Client: A glutamate on one of the target's helices sits among three side chains of my nanobody. The target is a PTS EIIB type-2 domain-containing protein from Bacilli.

Its sequence is: MANNKKNILFVCATGIATSTVVAEKTMDFLHENGLDADYVQTNVASLPEYDKNDADLIVATTEVPYETGIPVIRALPLITGIGADKVLDDIKKEIEK

The starting nanobody is: QVQLVESGGGLVQAGGSLRLSCAASGFIDSIKVMAWYRQAPGKQRELVAAIRRSGRTYYADFVKGRFTISRGNAKNTVYLQMNSLSVEDTAVYYCATLTYSHGSTQERYWGQGTQVTVSS

Co-folded model of the target and the binder:
Amino acid sequence: MANNKKNILFVCATGIATSTVVAEKTMDFLHENGLDADYVQTNVASLPEYDKNDADLIVATTEVPYETGIPVIRALPLITGIGADKVLDDIKKEIEK
Amino acid sequence: QVQLVESGGGLVQAGGSLRLSCAASGFIDSIKVMAWYRQAPGKQRELVAAIRRSGRTYYADFVKGRFTISRGNAKNTVYLQMNSLSVEDTAVYYCATLTYSHGSTQERYWGQGTQVTVSS
Repeated sequence: MANNKKNILFVCATGIATSTVVAEKTMDFLHENGLDADYVQTNVASLPEYDKNDADLIVATTEVPYETGIPVIRALPLITGIGADKVLDDIKKEIEK
Repeated sequence: QVQLVESGGGLVQAGGSLRLSCAASGFIDSIKVMAWYRQAPGKQRELVAAIRRSGRTYYADFVKGRFTISRGNAKNTVYLQMNSLSVEDTAVYYCATLTYSHGSTQERYWGQGTQVTVSS
């Protein structure tokens, strides 16, 4: 049987510091809800090198200016705290598809 | 670790062609993408073309069908066929790889660069 785990790209503009916080909060939330996903931390500049077969969801702290074929969720609320529950629910819905 | 060695750069007249080559060694099984970037003096390094392990390719808009990225018979070699060159293509061309494993941060390895100079 193939492993059908979803894969998430966690993206920030130039470095990885904020994507680490977002990844930790996202993965903690998914695990608390009995879900799991693979992930890779990346940056905006590298996104054209990924395609829709490499990942199922982009979770980004910044604008993604490329059409990637991968759904994008803006996740700055996971850092600020305001509106975080909605963002986490949206991520969960994408992983459950 | 991945090591990259480029070749094929040089001086060419506008309208001419060059073929760049890049050979990878080291932990090549982790390579997901092989790509060509370029950097002109005073400008930021920019993606030119990429080829994924699947064989799917990407080209920057400025390529406009003039360049072709391809993989050699061994999965560790990539080529960039550059046709219809113009002065605006003058730059150092870098081979690059994208590697990653799940639960981690992506890594990128770079070659030394090869100069392409297009004269009018």

Consultant: That glutamate is target E49, met by binder V33, Y37 and R108. Nearby, CDR3 pairs its backbone with a target strand at Y39 and Q41. Numbering is sequential along each chain, not an antibody scheme. Every verdict on binding comes from a predicted interface, so structures and outcomes alike are computed, not measured. Each candidate is built on the best design so far, the incumbent, and compared with it.

Client: Take R52L in CDR2. The arginine forms a salt bridge with target D51 and hydrogen-bonds to the backbone of P48, E49 and Y50.

Consultant: Predicted binding is greatly reduced, and no reliable pose emerges. Leucine has no polar group, so it probably suits this acidic patch and its exposed backbone poorly.

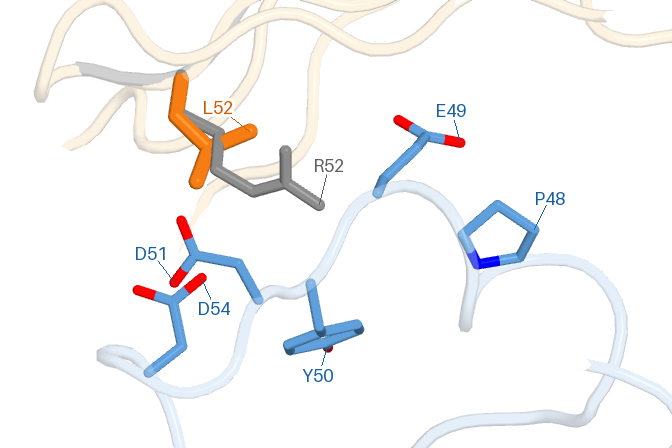
R52L overlaid on the incumbent's pose, with the old side chain gray, the new one orange, and target P48, E49, Y50, D51 and D54 blue. The close-ups each come from a single predicted structure, whose polar contacts are dashed; the text goes by what most predictions agree on, which may be fewer bonds.

Client: What about Y100F/Q106P in CDR3? Y100 rests against target V40 and Y50. Q106 pairs with the backbone of target Q41 and hydrogen-bonds to T42, S46 and Y50.

Consultant: This candidate is far less likely to bind, by the model, which cannot place it confidently. Proline lacks both a backbone NH and glutamine's amide, a plausible cause, though the two mutations are not separated.

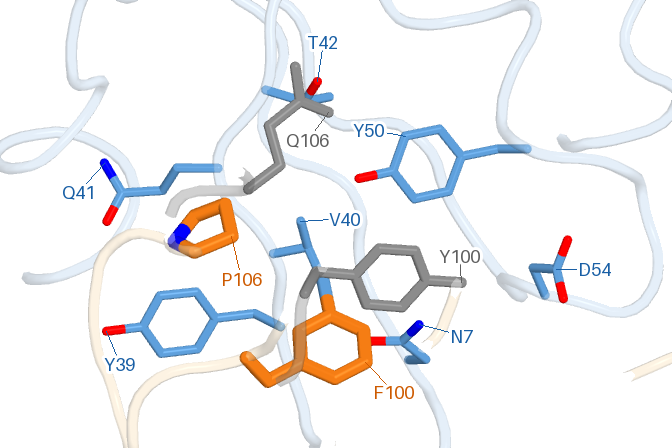
Y100F/Q106P with target V40, Q41, T42 and Y50.

Client: And R56E/Y100W? R56 in CDR2 makes a salt bridge to target D51, while Y100 lies on target V40 and Y50.

Consultant: The pair is expected to reduce affinity sharply. There are no dependable new contacts to read. Glutamate may be repelled by target D51, but this candidate alone cannot apportion blame.

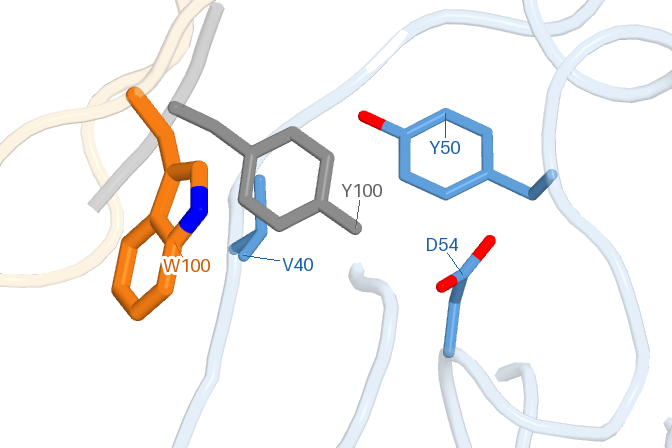
Y100W overlaid on the incumbent's pose, beside target V40, Y50 and D54.

Client: Y100F/S104D changes that same tyrosine and a CDR3 serine whose backbone pairs with target Q41.

Consultant: Predicted binding falls steeply, leaving the pose uncertain. Aspartate might disturb the strand pairing or add unwelcome charge near an acidic surface. Losing the tyrosine hydroxyl could also matter.

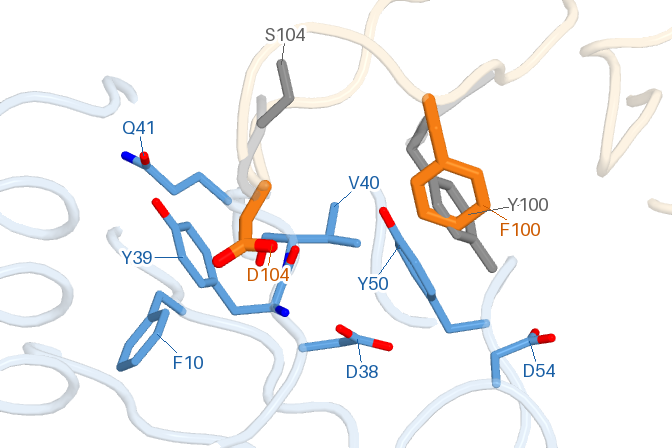
Y100F/S104D overlaid on the incumbent's pose, near target D38, V40, Q41 and Y50.

Client: How does Y58S fare? This CDR2 tyrosine leans on target P48.

Consultant: The model makes binding much less likely and offers no trustworthy arrangement. Aromatic rings sit well against proline, and serine is probably too small to cover it.

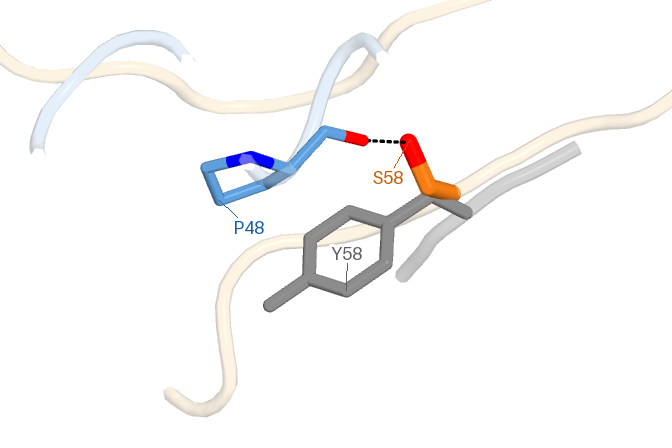
Y58S beside target P48.

Client: Consider H102L/G103V in CDR3. H102 touches and hydrogen-bonds to target D38, and G103 pairs with the backbone of target Y39.

Consultant: Expected affinity is greatly reduced, with no settled pose. Leucine cannot keep histidine's hydrogen bond, and valine may crowd the backbone pairing. Either could contribute.

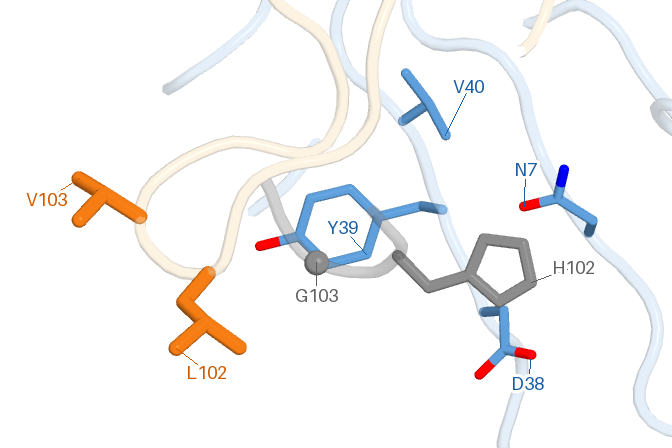
H102L/G103V overlaid on the incumbent's pose, with target N7, D38, Y39 and V40.

Client: What of L98Y, where the CDR3 leucine contacts target Y50?

Consultant: It is expected to reduce affinity severely. Without a credible complex, I can only infer that the longer, rigid ring fits badly where leucine sits.

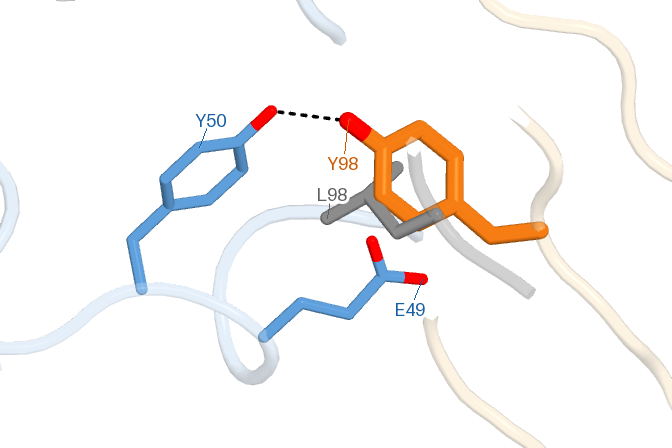
L98Y with target E49 and Y50.

Client: Suppose G103V comes alone, at the glycine paired with target Y39.

Consultant: Predicted binding is again far lower, and the placement is unreliable. Valine is therefore enough to do this without H102L. Its branching next to the backbone may hinder the shape this loop needs.

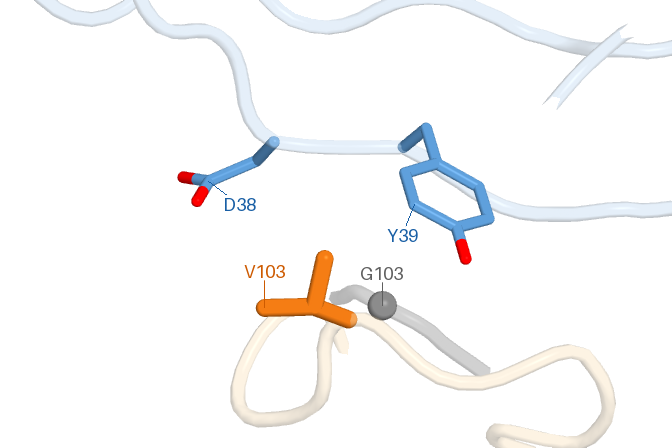
G103V with target D38 and Y39.

Client: S54H alters a CDR2 serine that only grazes target D51.

Consultant: By the model, binding becomes far less likely. No convincing pose results, and so slight a starting contact does not explain the loss.

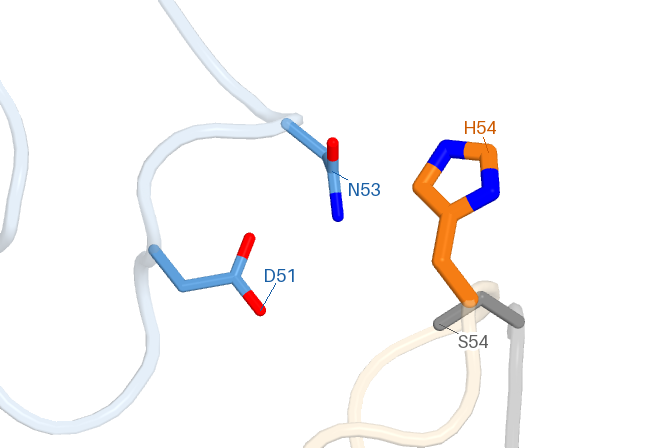
S54H near target D51 and N53.

Client: What does V33S do? This CDR1 valine presses against target E49.

Consultant: Predicted binding is improved, and this candidate becomes the incumbent. S33 hydrogen-bonds to target E49. A small hydroxyl side chain is probably a better neighbour for that carboxylate than valine's methyl groups.

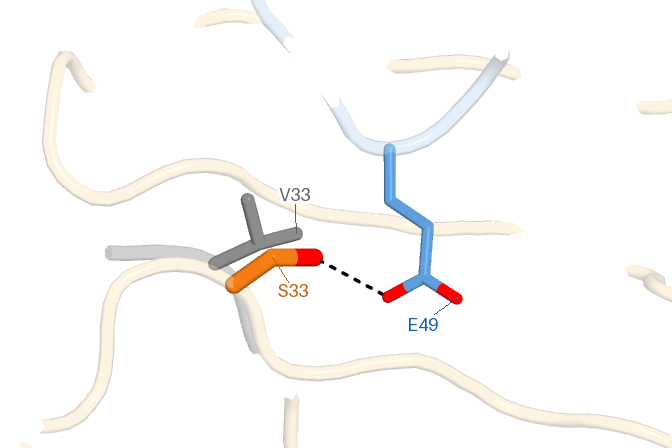
V33S beside target E49.

Client: With S33 carried forward, what about R52T? Here the arginine hydrogen-bonds to the target backbone from P48 to Y50 and lies against E49, Y50 and D51.

Consultant: Predicted binding is essentially unchanged, so the incumbent stays. T52 touches target E49 and D51 and hydrogen-bonds to D51, while binder R56 loses its packing on that aspartate. The new bond may offset what is lost.

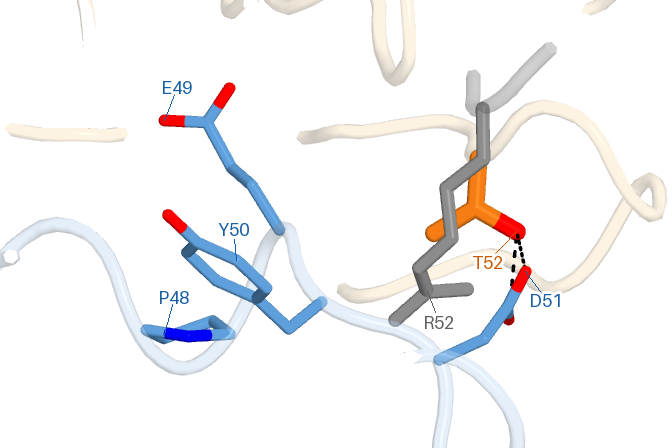
R52T with target P48, E49, Y50 and D51.

Client: And G103W, at the glycine whose backbone bonds to target Y39?

Consultant: A large drop in affinity is expected. The model finds no firm placement, perhaps because an indole is too bulky for this stretch of the loop.

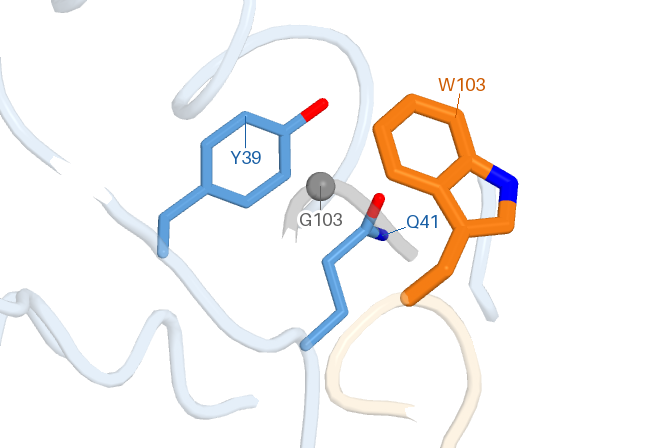
G103W overlaid on the incumbent's pose, near target Y39 and Q41.

Client: S33K replaces the serine that hydrogen-bonds to target E49.

Consultant: That makes binding much less likely in the prediction, with the pose unresolved. Lysine complements the charge but is probably too long for a spot where binder Y37 and R108 already meet the glutamate.

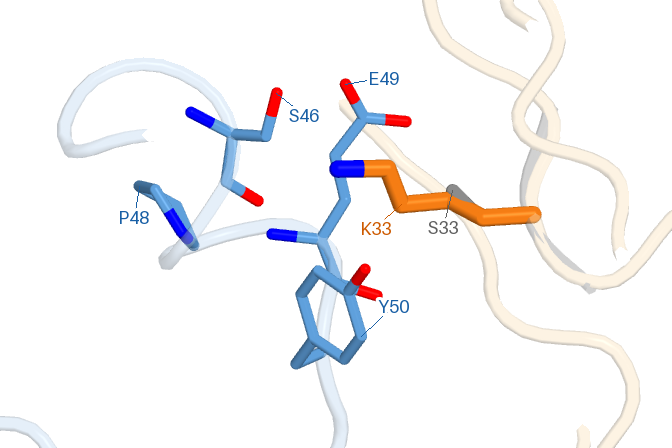
S33K overlaid on the incumbent's pose, with target S46, P48, E49 and Y50.

Client: How about R52N, at the arginine lying along target P48 to D51?

Consultant: Expected affinity stays about level, and R52 is kept. N52 hydrogen-bonds to target D51, while binder T105 loses contact with target I16. Threonine and asparagine both offer a polar group that leucine lacks, which may be what counts. However, R52L has V33 in its background, so the comparison is imperfect.

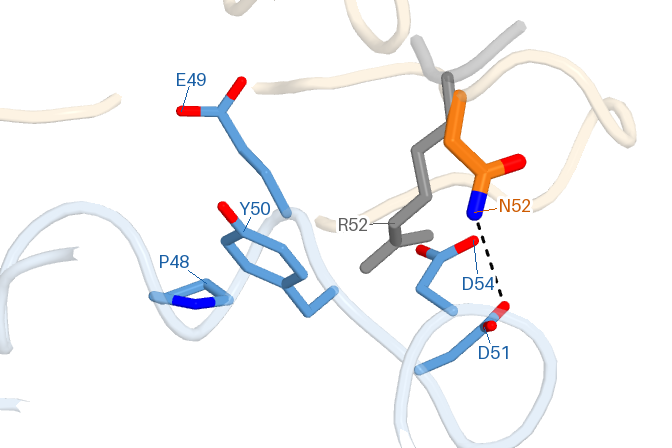
R52N with target P48, E49, Y50, D51 and D54.

Client: Take A50K/S101Y. Binder A50 in CDR2 brushes target E49, and S101 in CDR3 has only marginal contact with target Y39 and V40.

Consultant: Predicted binding is heavily reduced, and the complex is too uncertain to inspect. Both mutations put large side chains in place of small ones, so crowding at either position is possible.

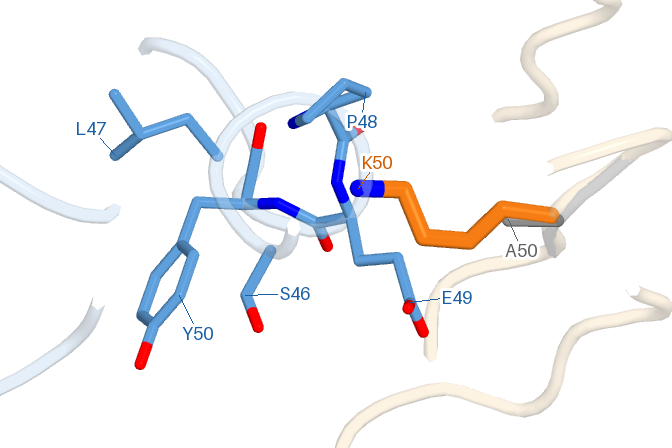
A50K overlaid on the incumbent's pose, near target S46, P48, E49 and Y50.

Client: What about D29S/Y100W? D29 in CDR1 has no consistent target contact, and Y100 sits on target V40 and Y50.

Consultant: The pair is expected to enhance affinity, and both mutations join the incumbent. W100 keeps those contacts and also reaches target D54, whereas S29 still has no steady partner. The broader ring plausibly helps, although removing a negative charge may too, and neither is isolated. In hindsight, R56E looks the likelier problem in R56E/Y100W.

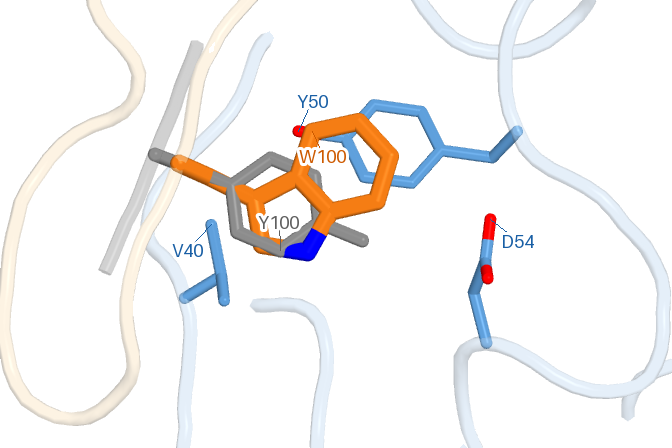
Y100W with target V40, Y50 and D54.

Client: Consider G103I/T105L in CDR3. The glycine's backbone hydrogen-bonds to target Y39, and T105 nestles against target I16 and Q41.

Consultant: By the model, this candidate is much less likely to bind and has no dependable pose. Isoleucine branches near the backbone as valine does, which makes it a suspect, but T105L may share the blame.

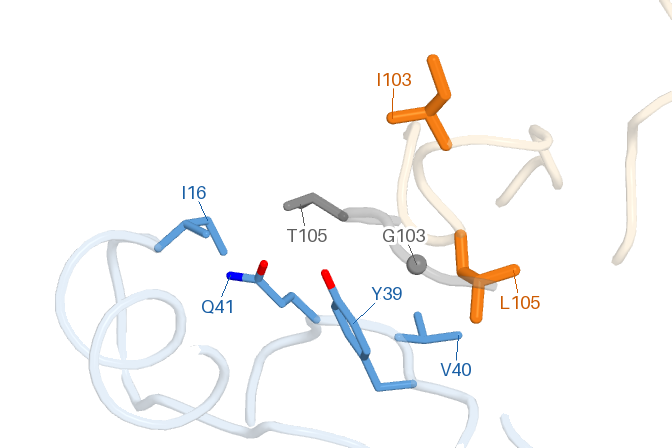
G103I/T105L overlaid on the incumbent's pose, with target I16, Y39, V40 and Q41.

Client: And G103N, at that same backbone contact with target Y39?

Consultant: Predicted binding is improved, making this the incumbent. N103 keeps the backbone pairing, lies against target Y39, and hydrogen-bonds through its side chain to target D38 and the Y39 backbone. Asparagine tolerates many of glycine's backbone shapes, so it probably preserves the loop while adding bonds that valine, isoleucine and tryptophan cannot match.

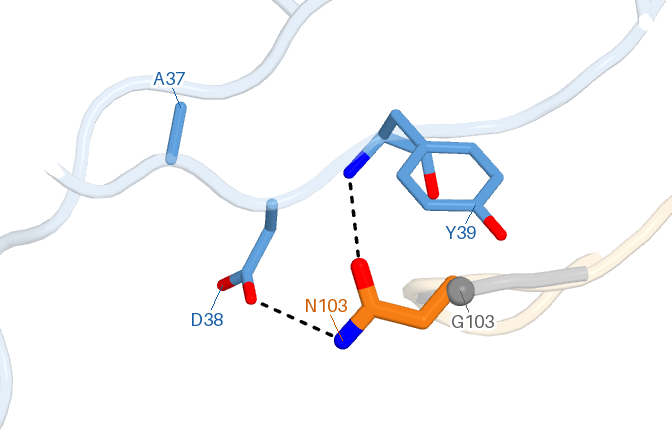
G103N with target A37, D38 and Y39.

Client: What happens with A35S/Q106Y? A35 in CDR1 scarcely reaches target E49. Q106 bonds to the target's Q41 backbone and to T42, S46 and Y50.

Consultant: Affinity is expected to fall greatly, so the incumbent stands. No reliable pose is available. Tyrosine probably cannot reproduce glutamine's hydrogen-bond network, though an effect of A35S cannot be excluded.

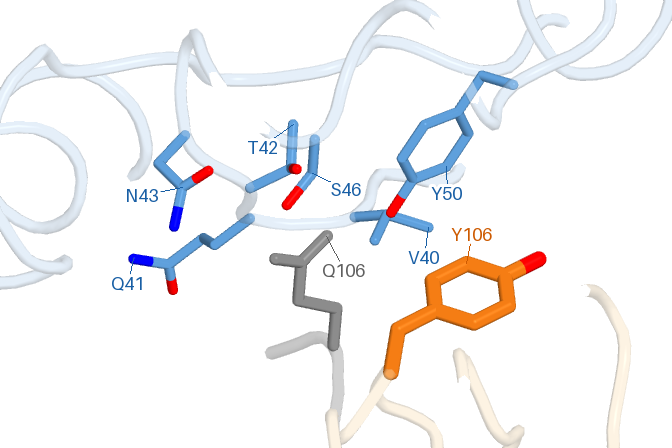
Q106Y overlaid on the incumbent's pose, with target Q41, T42, S46 and Y50.

Client: Which design comes out best overall?

Consultant: The one carrying D29S/V33S/Y100W/G103N. Its predicted binding is far better than the start's, and its interface is modelled with confidence.

Its sequence is: QVQLVESGGGLVQAGGSLRLSCAASGFISSIKSMAWYRQAPGKQRELVAAIRRSGRTYYADFVKGRFTISRGNAKNTVYLQMNSLSVEDTAVYYCATLTWSHNSTQERYWGQGTQVTVSS

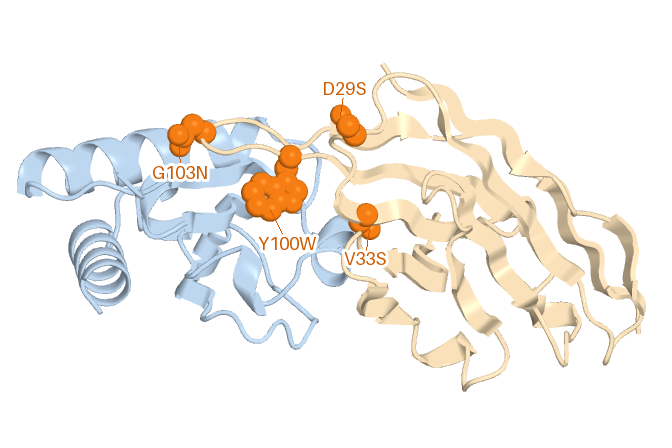
The whole complex, with the target pale blue, the binder pale orange and the D29S/V33S/Y100W/G103N side chains as orange spheres.

Client: So what does this target want from a binder?

Consultant: The predictions favor well-fitted polar partners for its acidic residues. Target E49 takes a small hydroxyl at binder position 33, alongside Y37 and R108. Target D51 is met by binder R52 and R56, with threonine or asparagine serving about as well at 52.

Along the target strand from D38 to T42, they favor backbone pairing through binder positions 103, 104 and 106, reinforced by side-chain hydrogen bonds from H102, N103 and Q106. Nonpolar cover completes the site: binder Y58 on target P48, binder L98 on target Y50, and binder W100 across target V40 and Y50.

They disfavor lysine at binder position 33, leucine at 52, histidine at 54, serine at 58, tyrosine at 98, and valine or tryptophan at 103. Adding acidic residues at 56 or 104, or replacing Q106, also looks risky, although that evidence comes only from paired mutations.